Target, a PqqD family protein from Acidobacteriota: MRPIARTNDLVVKRDTGQLYIEDVVNRKYIFLNPTSAYVWEKCDGKKDESAIAQEMGKDLGVDVSESFVSQIMNNLFAEELLVPEFM

Starting design, a 91-residue minibinder: GSKKIKPTYSHMFANPEDVEEYLEEFISEESRELYREVYKEVREAFEENPELESEEEIREFNKGIDKKTEEKLKKNGLPPFFHFIYVYQLQ

Predicted complex (target, then binder):
């Protein structure tokens, strides 16, 4: 799956590497620490867990597993911050 | 009146199975107890400091936790793979 970071009804602010997201519809604030924010911002409808893990590993200079990225994606989905590419 | 904002949950603390899956995937057996301690400390910090009343206070509180946990992991030679997502329900 290649999810898309939701853009509607969110007010997104960046502070140092964290994202501070106000979800206007669900009436909540969501803090993503730098690692979670990285994954969310890479979700552009064109990358699956493997692609994001590879990019993250390159950017951080360490090996990053698909399972680690998948866990973050599942949490982002649970908070309605990702939209599936299709169905 | 002043609005109190409390964390409703975090994805790494609300489900113990998620914490243990993370530990099994990324953390050697010898280091897992340190990571369990880190997650417990973060959870306790949110539970013991519920009086965050503004976006700025929440932001600074989370930055402090990120810095503290990153420093603790680096000091012990552990990878910086630590993630959390905090949700604060408004009302």
């Amino acid at each position: 799956m290649r999810p898309i970071a939701r853009t509607n009804d969110l007010v997104v602010k960046r502070d140092t590497g964290q994202l501070y997201i106000e979800d206007v519809v669900n009436r909540k604030y969501i803090f993503l620490n730098p690692t979670s924010a990285y994954v969310w911002e890479k979700c552009d409808g064109k990358k699956d867990e493997s692609a994001i893990a590879q990019e993250m590993g390159k950017d951080l200079g360490v090996d990053v597993s698909e399972s680690f990225v998948s866990q973050i994606m599942n949490n982002l989905f649970a908070e309605e911050l990702l939209v599936p590419e299709f169905m | 009146g002043s609005k109190k904002i409390k964390p409703t949950y975090s994805h790494m603390f609300a489900n113990p199975e998620d914490v243990e899956e993370y530990l099994e995937e990324f953390i050697s057996e010898e280091s897992r107890e340190l990571y369990r301690e880190v997650y417990k400390e973060v959870r306790e910090a949110f539970e013991e400091n519920p009086e965050l009343e503004s976006e700025e206070e929440i932001r600074e509180f989370n930055k402090g936790i990120d810095k503290k946990t990153e420093e603790k992991l680096k000091k012990n030679g552990l990878p910086p793979f630590f993630h959390f997502i905090y949700v604060y329900q408004l009302q």

The site had two adjoining parts. Binder residues 84–90 formed a strand that paired with the target's backbone from R27 to N33, while the preceding loop lay against a largely hydrophobic, helical surface that included target L60, V64, F68 and I72. The binder's third helix faced target D15, Q18, Y20 and F31. All structures and outcomes described here were computed from predicted complexes, not measured. Each variant was compared with its parent, the best design up to that point.

## Variant 1: F81K

Binder F81, in the loop, packed against target L60, V62, V64 and F68. With lysine in its place, the design underperformed by a wide margin in silico, and the complex could not be modelled with confidence. The likely cause was a charged side chain in a nonpolar patch that offered nothing to compensate for its loss of water.

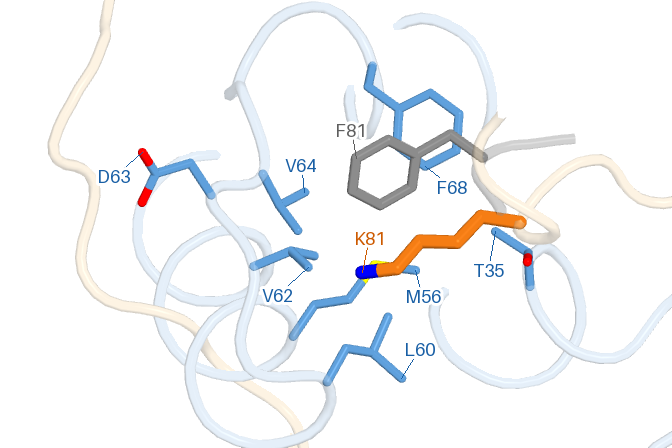
F81K overlaid on the parent's pose near target L60, V62, V64 and F68, with the old side chain gray, the new one orange and target residues blue. Throughout, dashed lines are the polar contacts of just the one model drawn; the description keeps to bonds found in a majority of the models.

## Variant 2: H83L, Q89Y, L90D

Binder H83 lay against target T35, F68 and I72. In the strand, Q89 hydrogen-bonded to the backbone of target N26 and R27, and L90 paired with R27 while packing on R27, K28 and Y29. The combination ranked lower than the parent. No reliable pose emerged, and the effect could not be assigned to any one replacement.

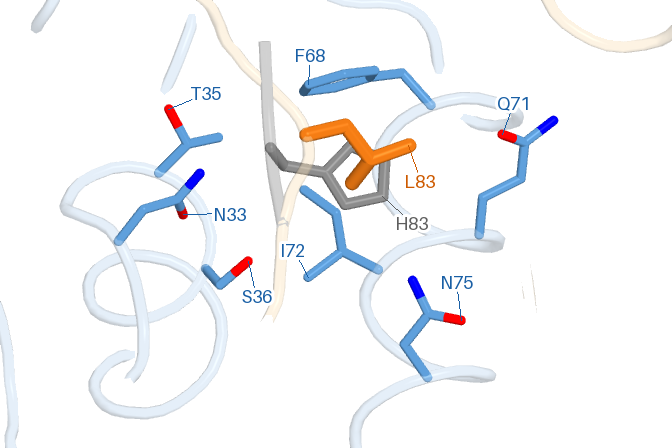
H83L with target T35, F68, I72 and N75.

## Variant 3: F82W

Binder F82 engaged target N33 through a backbone hydrogen bond. The replacement was predicted to be neutral. W82 bonded to target T35 instead, again through its backbone, which suggested that ring size mattered little here.

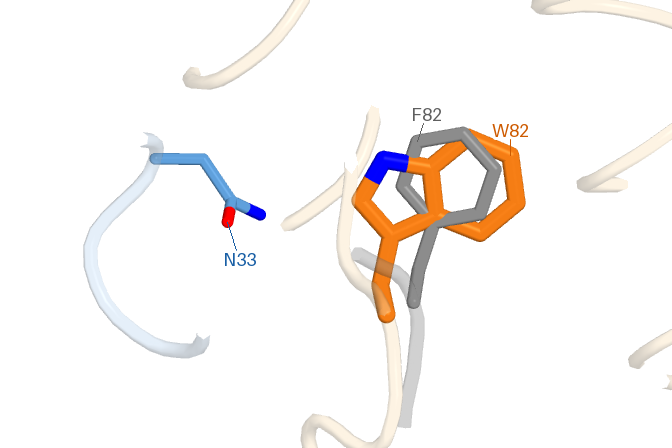
F82W beside target N33.

## Variant 4: Y9P

Y9, in the binder's first strand, packed on and hydrogen-bonded to target E79. Proline left the ranking essentially unchanged. It made no persistent contact with the target, so the tyrosine's interactions appeared dispensable, perhaps because binder H11 also reached E79.

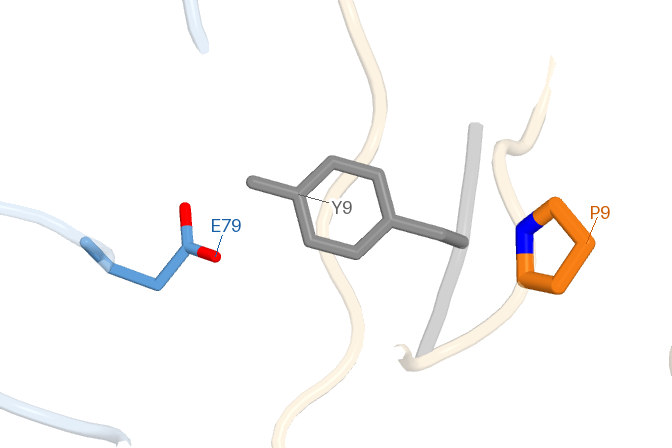
Y9P beside target E79.

## Variant 5: R59I

R59, in the binder's third helix, formed a salt bridge with target D15. The isoleucine variant performed on a par with the parent in silico. I59 packed on target Y20, and binder F81 gained contact with target M56, so nonpolar packing may have offset the lost charge pair. The starting design remained the parent.

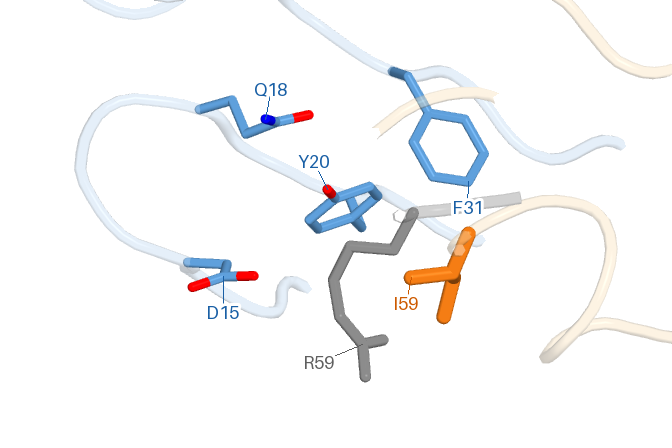
R59I with target D15, Q18, Y20 and F31.

## Variant 6: F84Y

Binder F84, at the start of the pairing strand, made a backbone-to-backbone hydrogen bond with target N33 and packed on that residue. Tyrosine strengthened the modelled interaction, and this variant became the parent.

Y84 kept those contacts, added packing on target F31, and hydrogen-bonded through its backbone to target N33 and S36. Nearby, binder P79 met target V62 and the P80 backbone bonded to target T35, while the binder R59 backbone bonded to target Y20. The added hydroxyl had no evident target partner, so the benefit probably came from a better seating of the ring and the neighboring loop.

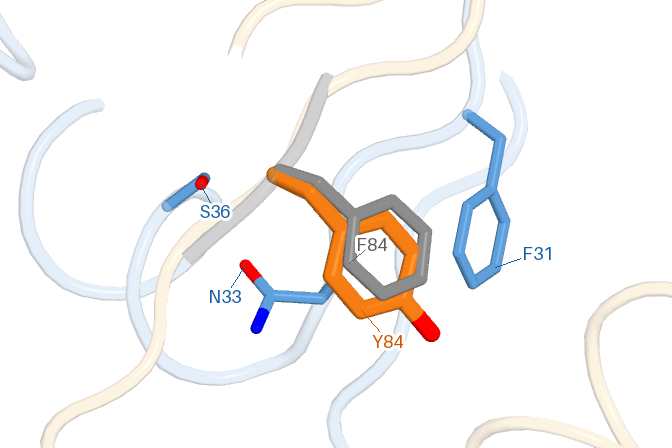
F84Y with target F31, N33 and S36.

## Variant 7: I58K, F82L, Y84M

Binder I58 packed on target Y29, the F82 backbone bonded to target N33, and Y84 contacted target F31, N33 and S36. Replacing all three was predicted to be strongly deleterious, and the binder's placement became uncertain. Both the charge introduced at a packing position and the removal of aromatic rings were plausible causes, but they were not separated.

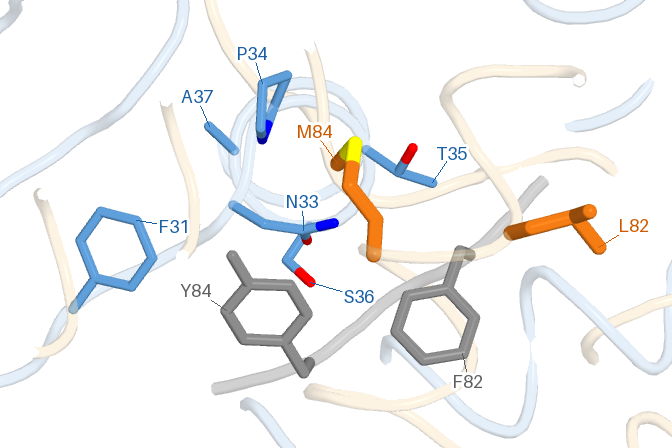
Y84M and F82L overlaid on the parent's pose near target F31, N33, T35 and S36.

## Variant 8: R59K, I85V, Q89R

In the parent, binder R59 contacted target Y20 and lay close to the like charge of target K13. I85 packed against target L32, N75 and L76, and Q89 bonded to the backbone of target N26 and R27. The variant ranked far lower and gave no dependable pose. Valine may have underfilled the space at L32 and L76, or arginine may have been repelled near target R27 and K28, although neither replacement was tested alone.

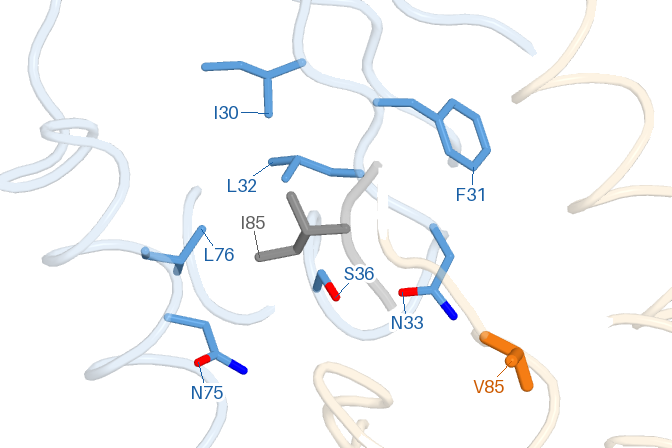
I85V overlaid on the parent's pose near target I30, L32, N75 and L76.

## Variant 9: H83L

Binder H83 now packed on target T35 and I72 and hydrogen-bonded to target N75. With leucine as the only change, the modelled interaction got weaker.

L83 packed on target F68 and I72 but could not make the side-chain hydrogen bond. Contacts also disappeared between binder P80 and target T35, binder Y84 and target F31, and binder D66 and target Q18. Histidine, a flat ring with polar atoms, probably suited this mixed surface and helped position the loop.

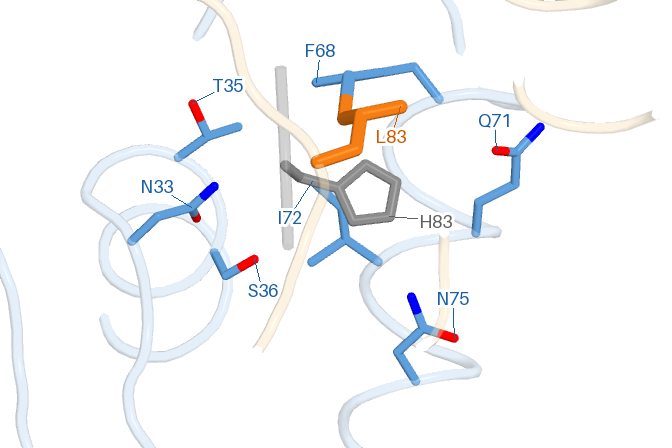
H83L with target T35, F68, I72 and N75.

## Variant 10: Y84L

Binder Y84 packed on target F31 and N33, with backbone hydrogen bonds to N33 and S36. The leucine variant underperformed in silico.

L84 retained the hydrogen bonds and the N33 packing but did not reach F31. Binder H83 gained contact with target Q71, while the third helix lost contacts with target K13, Q18 and Y20. Neither phenylalanine nor leucine had packed on F31 from this position, which suggested that this contact contributed to tyrosine's advantage.

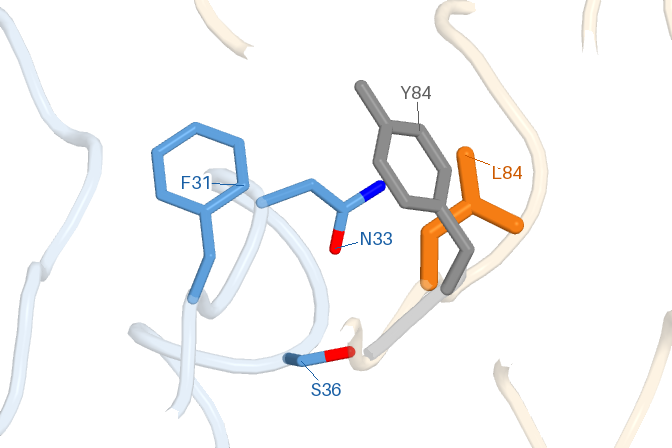
Y84L with target F31, N33 and S36.

## Variant 11: Y88V

Binder Y88 paired with target Y29 through the backbone and, in this parent, made no persistent side-chain contact. Valine was predicted to be beneficial and was carried forward.

V88 preserved the pairing, and binder I58 gained packing on target F31. Binder R59 moved clear of the like charge on target K13, although packing was lost between binder E55 and K13 and between binder H11 and target E79. A small, β-branched residue may have favored the strand conformation and let the helix settle closer.

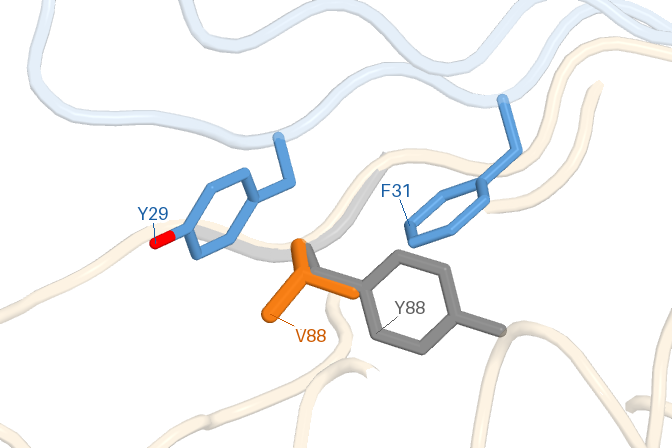
Y88V with target Y29 and F31.

## Variant 12: P80E, H83L, Y86T

Binder P80 packed on target L60 and bonded to target T35 through its backbone. H83 contacted target T35, F68, I72 and N75, and Y86 both paired with and packed on target F31. The variant ranked far below the parent, without a trustworthy pose. H83L had already been unfavorable alone, and a charge beside L60 or the loss of the ring at F31 could have added to the penalty.

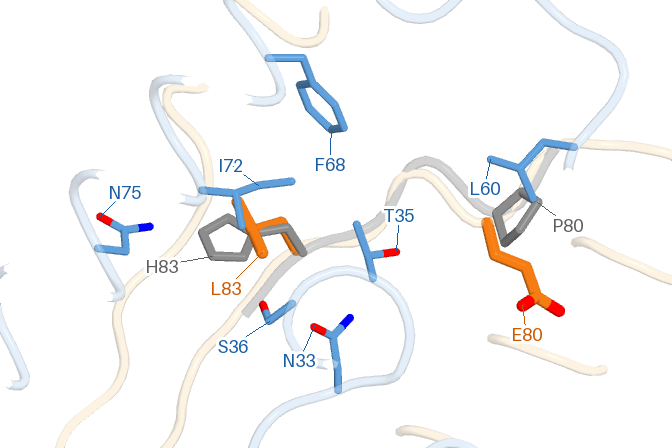
H83L and P80E with target T35, L60, F68, I72 and N75.

## Variant 13: D66Q, F81L, L90Y

Binder D66, in the third helix, hydrogen-bonded to target Q18, and F81 packed on target V62, V64 and F68. L90 paired with target R27 and packed on R27 and Y29. This variant outperformed the parent in silico, and all three replacements were kept.

Q66 hydrogen-bonded to target N33 and packed on P34. L81 kept the loop contact nonpolar, touching target L60, V64 and F68. Y90 retained the pairing, packed on target E22, R27, K28 and Y29, and hydrogen-bonded to E22, which a leucine side chain cannot do. Binder Y84 also regained its backbone pairing with target N33, whereas binder Y22 and P80 lost packing on target S67 and L60, respectively. The broader contact at the strand's end was a plausible contributor, but no replacement was isolated.

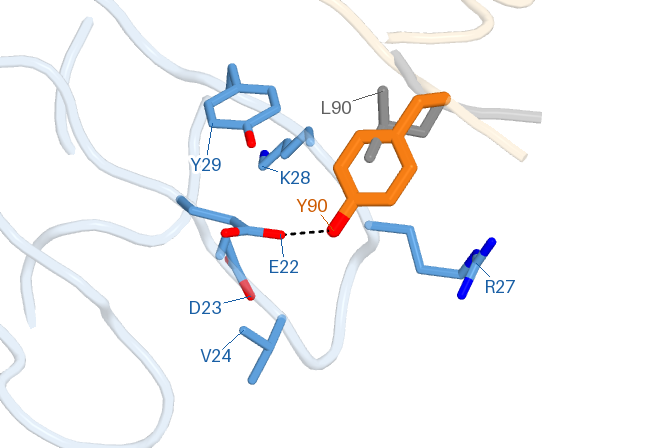
L90Y with target E22, R27, K28 and Y29.

## Variant 14: V19T

V19, in the binder's first helix, had no persistent target contact in the parent. Threonine, similar in shape but more polar, was predicted to make no appreciable difference. It likewise did not engage the target and was not retained.

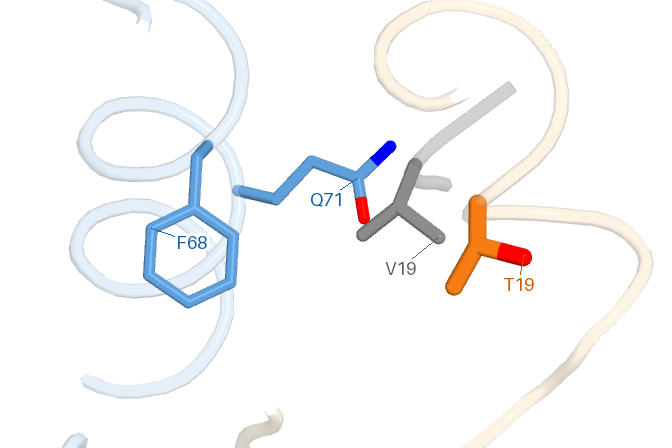
V19T near target F68 and Q71.

## Variant 15: Q66E, L81F, Y90L

Binder Q66 contacted target N33 and P34, L81 packed on target L60, V64 and F68, and Y90 spanned target E22 and R27–Y29. The modelled interaction weakened when Q66 became glutamate and the other two reverted to their starting residues.

E66 kept the glutamine's contacts, and F81 packed on target V62, V64 and F68. L90 lost target E22 and K28, and binder F13 lost packing on target N75 and E79. This was consistent with a contribution from Y90, without excluding effects at positions 66 and 81.

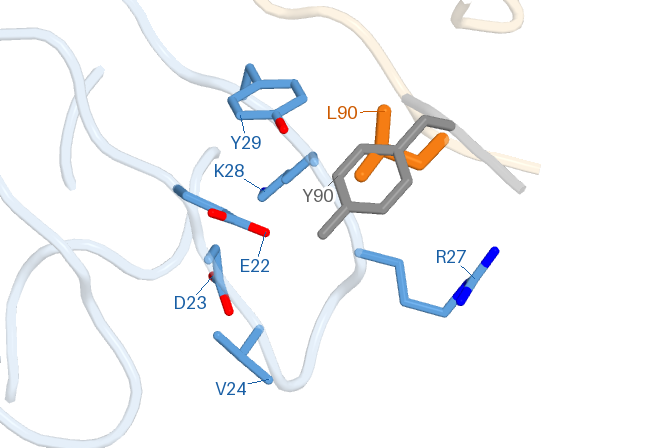
Y90L with target E22, R27, K28 and Y29.

## Variant 16: M12G

M12, in the binder's first strand, made no lasting contact with the target. The glycine variant ranked higher and became the parent.

G12 did not touch the target either, but binder K3 gained a salt bridge with target E22, and binder E55 gained packing on target K13 and Y29. The local contacts did not explain the result, which may have reflected a rearrangement within the binder.

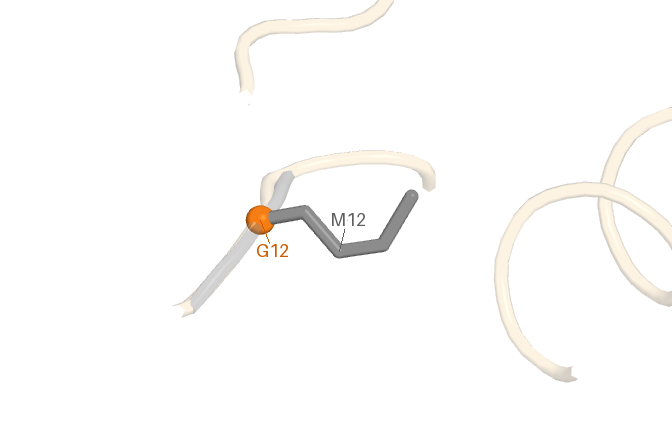
M12G, with no target residue close enough to be drawn.

## Variant 17: R59V, H83L, Y86T

Binder R59 packed on target Y20, H83 packed on target T35 and I72, and Y86 paired with the backbone of target F31. Together, the replacements were predicted to be highly deleterious.

V59 and T86 preserved their predecessors' contacts, while L83 touched only I72. Binder I85 gained packing on target S36, but binder F13 lost target N75 and E79, and binder D18 lost target Q71. H83L probably contributed, as every variant containing it ranked lower, though the contacts did not account for the size of the drop.

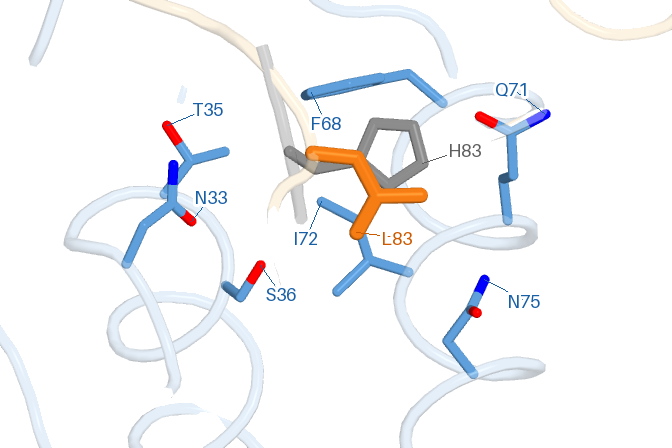
H83L with target T35, F68, I72 and N75.

## Final design and target preferences

The best design was variant 16, which carried M12G, D66Q, F81L, F84Y, Y88V and L90Y. It ranked far above the starting design, and its interface was predicted with confidence.

Final sequence: GSKKIKPTYSHGFANPEDVEEYLEEFISEESRELYREVYKEVREAFEENPELESEEEIREFNKGIQKKTEEKLKKNGLPPLFHYIYVVQYQ

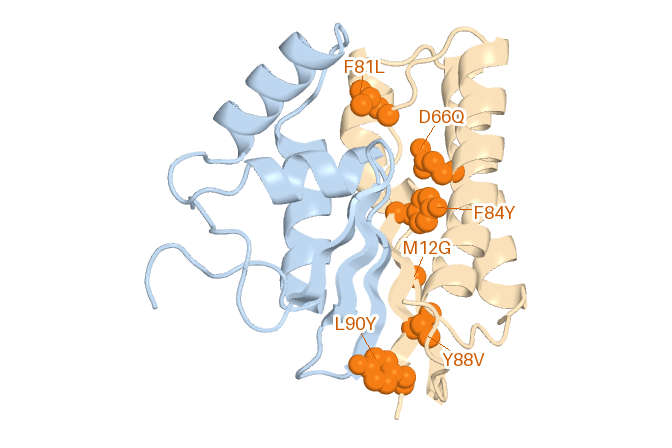
The final complex, with the target pale blue, the binder pale orange and side chains that differ from the start shown as orange spheres.

The predictions favored a binder strand paired with target R27, Y29, F31 and N33, with tyrosine at binder position 84 packing on F31 and compact valine at 88. Tyrosine at 90, reaching target E22, was favored as part of a set with Q66 and L81. Binder I85, against target L32 and L76, Y86, paired with F31, and Q89, bonded to the target backbone, were changed only in unfavorable combinations, which supported keeping them provisionally.

In the loop, the predictions favored a hydrophobic residue at binder position 81, leucine or phenylalanine, against target F68, and histidine at 83 beside target T35 and I72. Glycine at 12 was favored without any direct contact, and the single replacements tried at 9, 19, 59 and 82 were tolerated. The clearest changes to avoid were lysine at 81 and leucine at 83 or 84.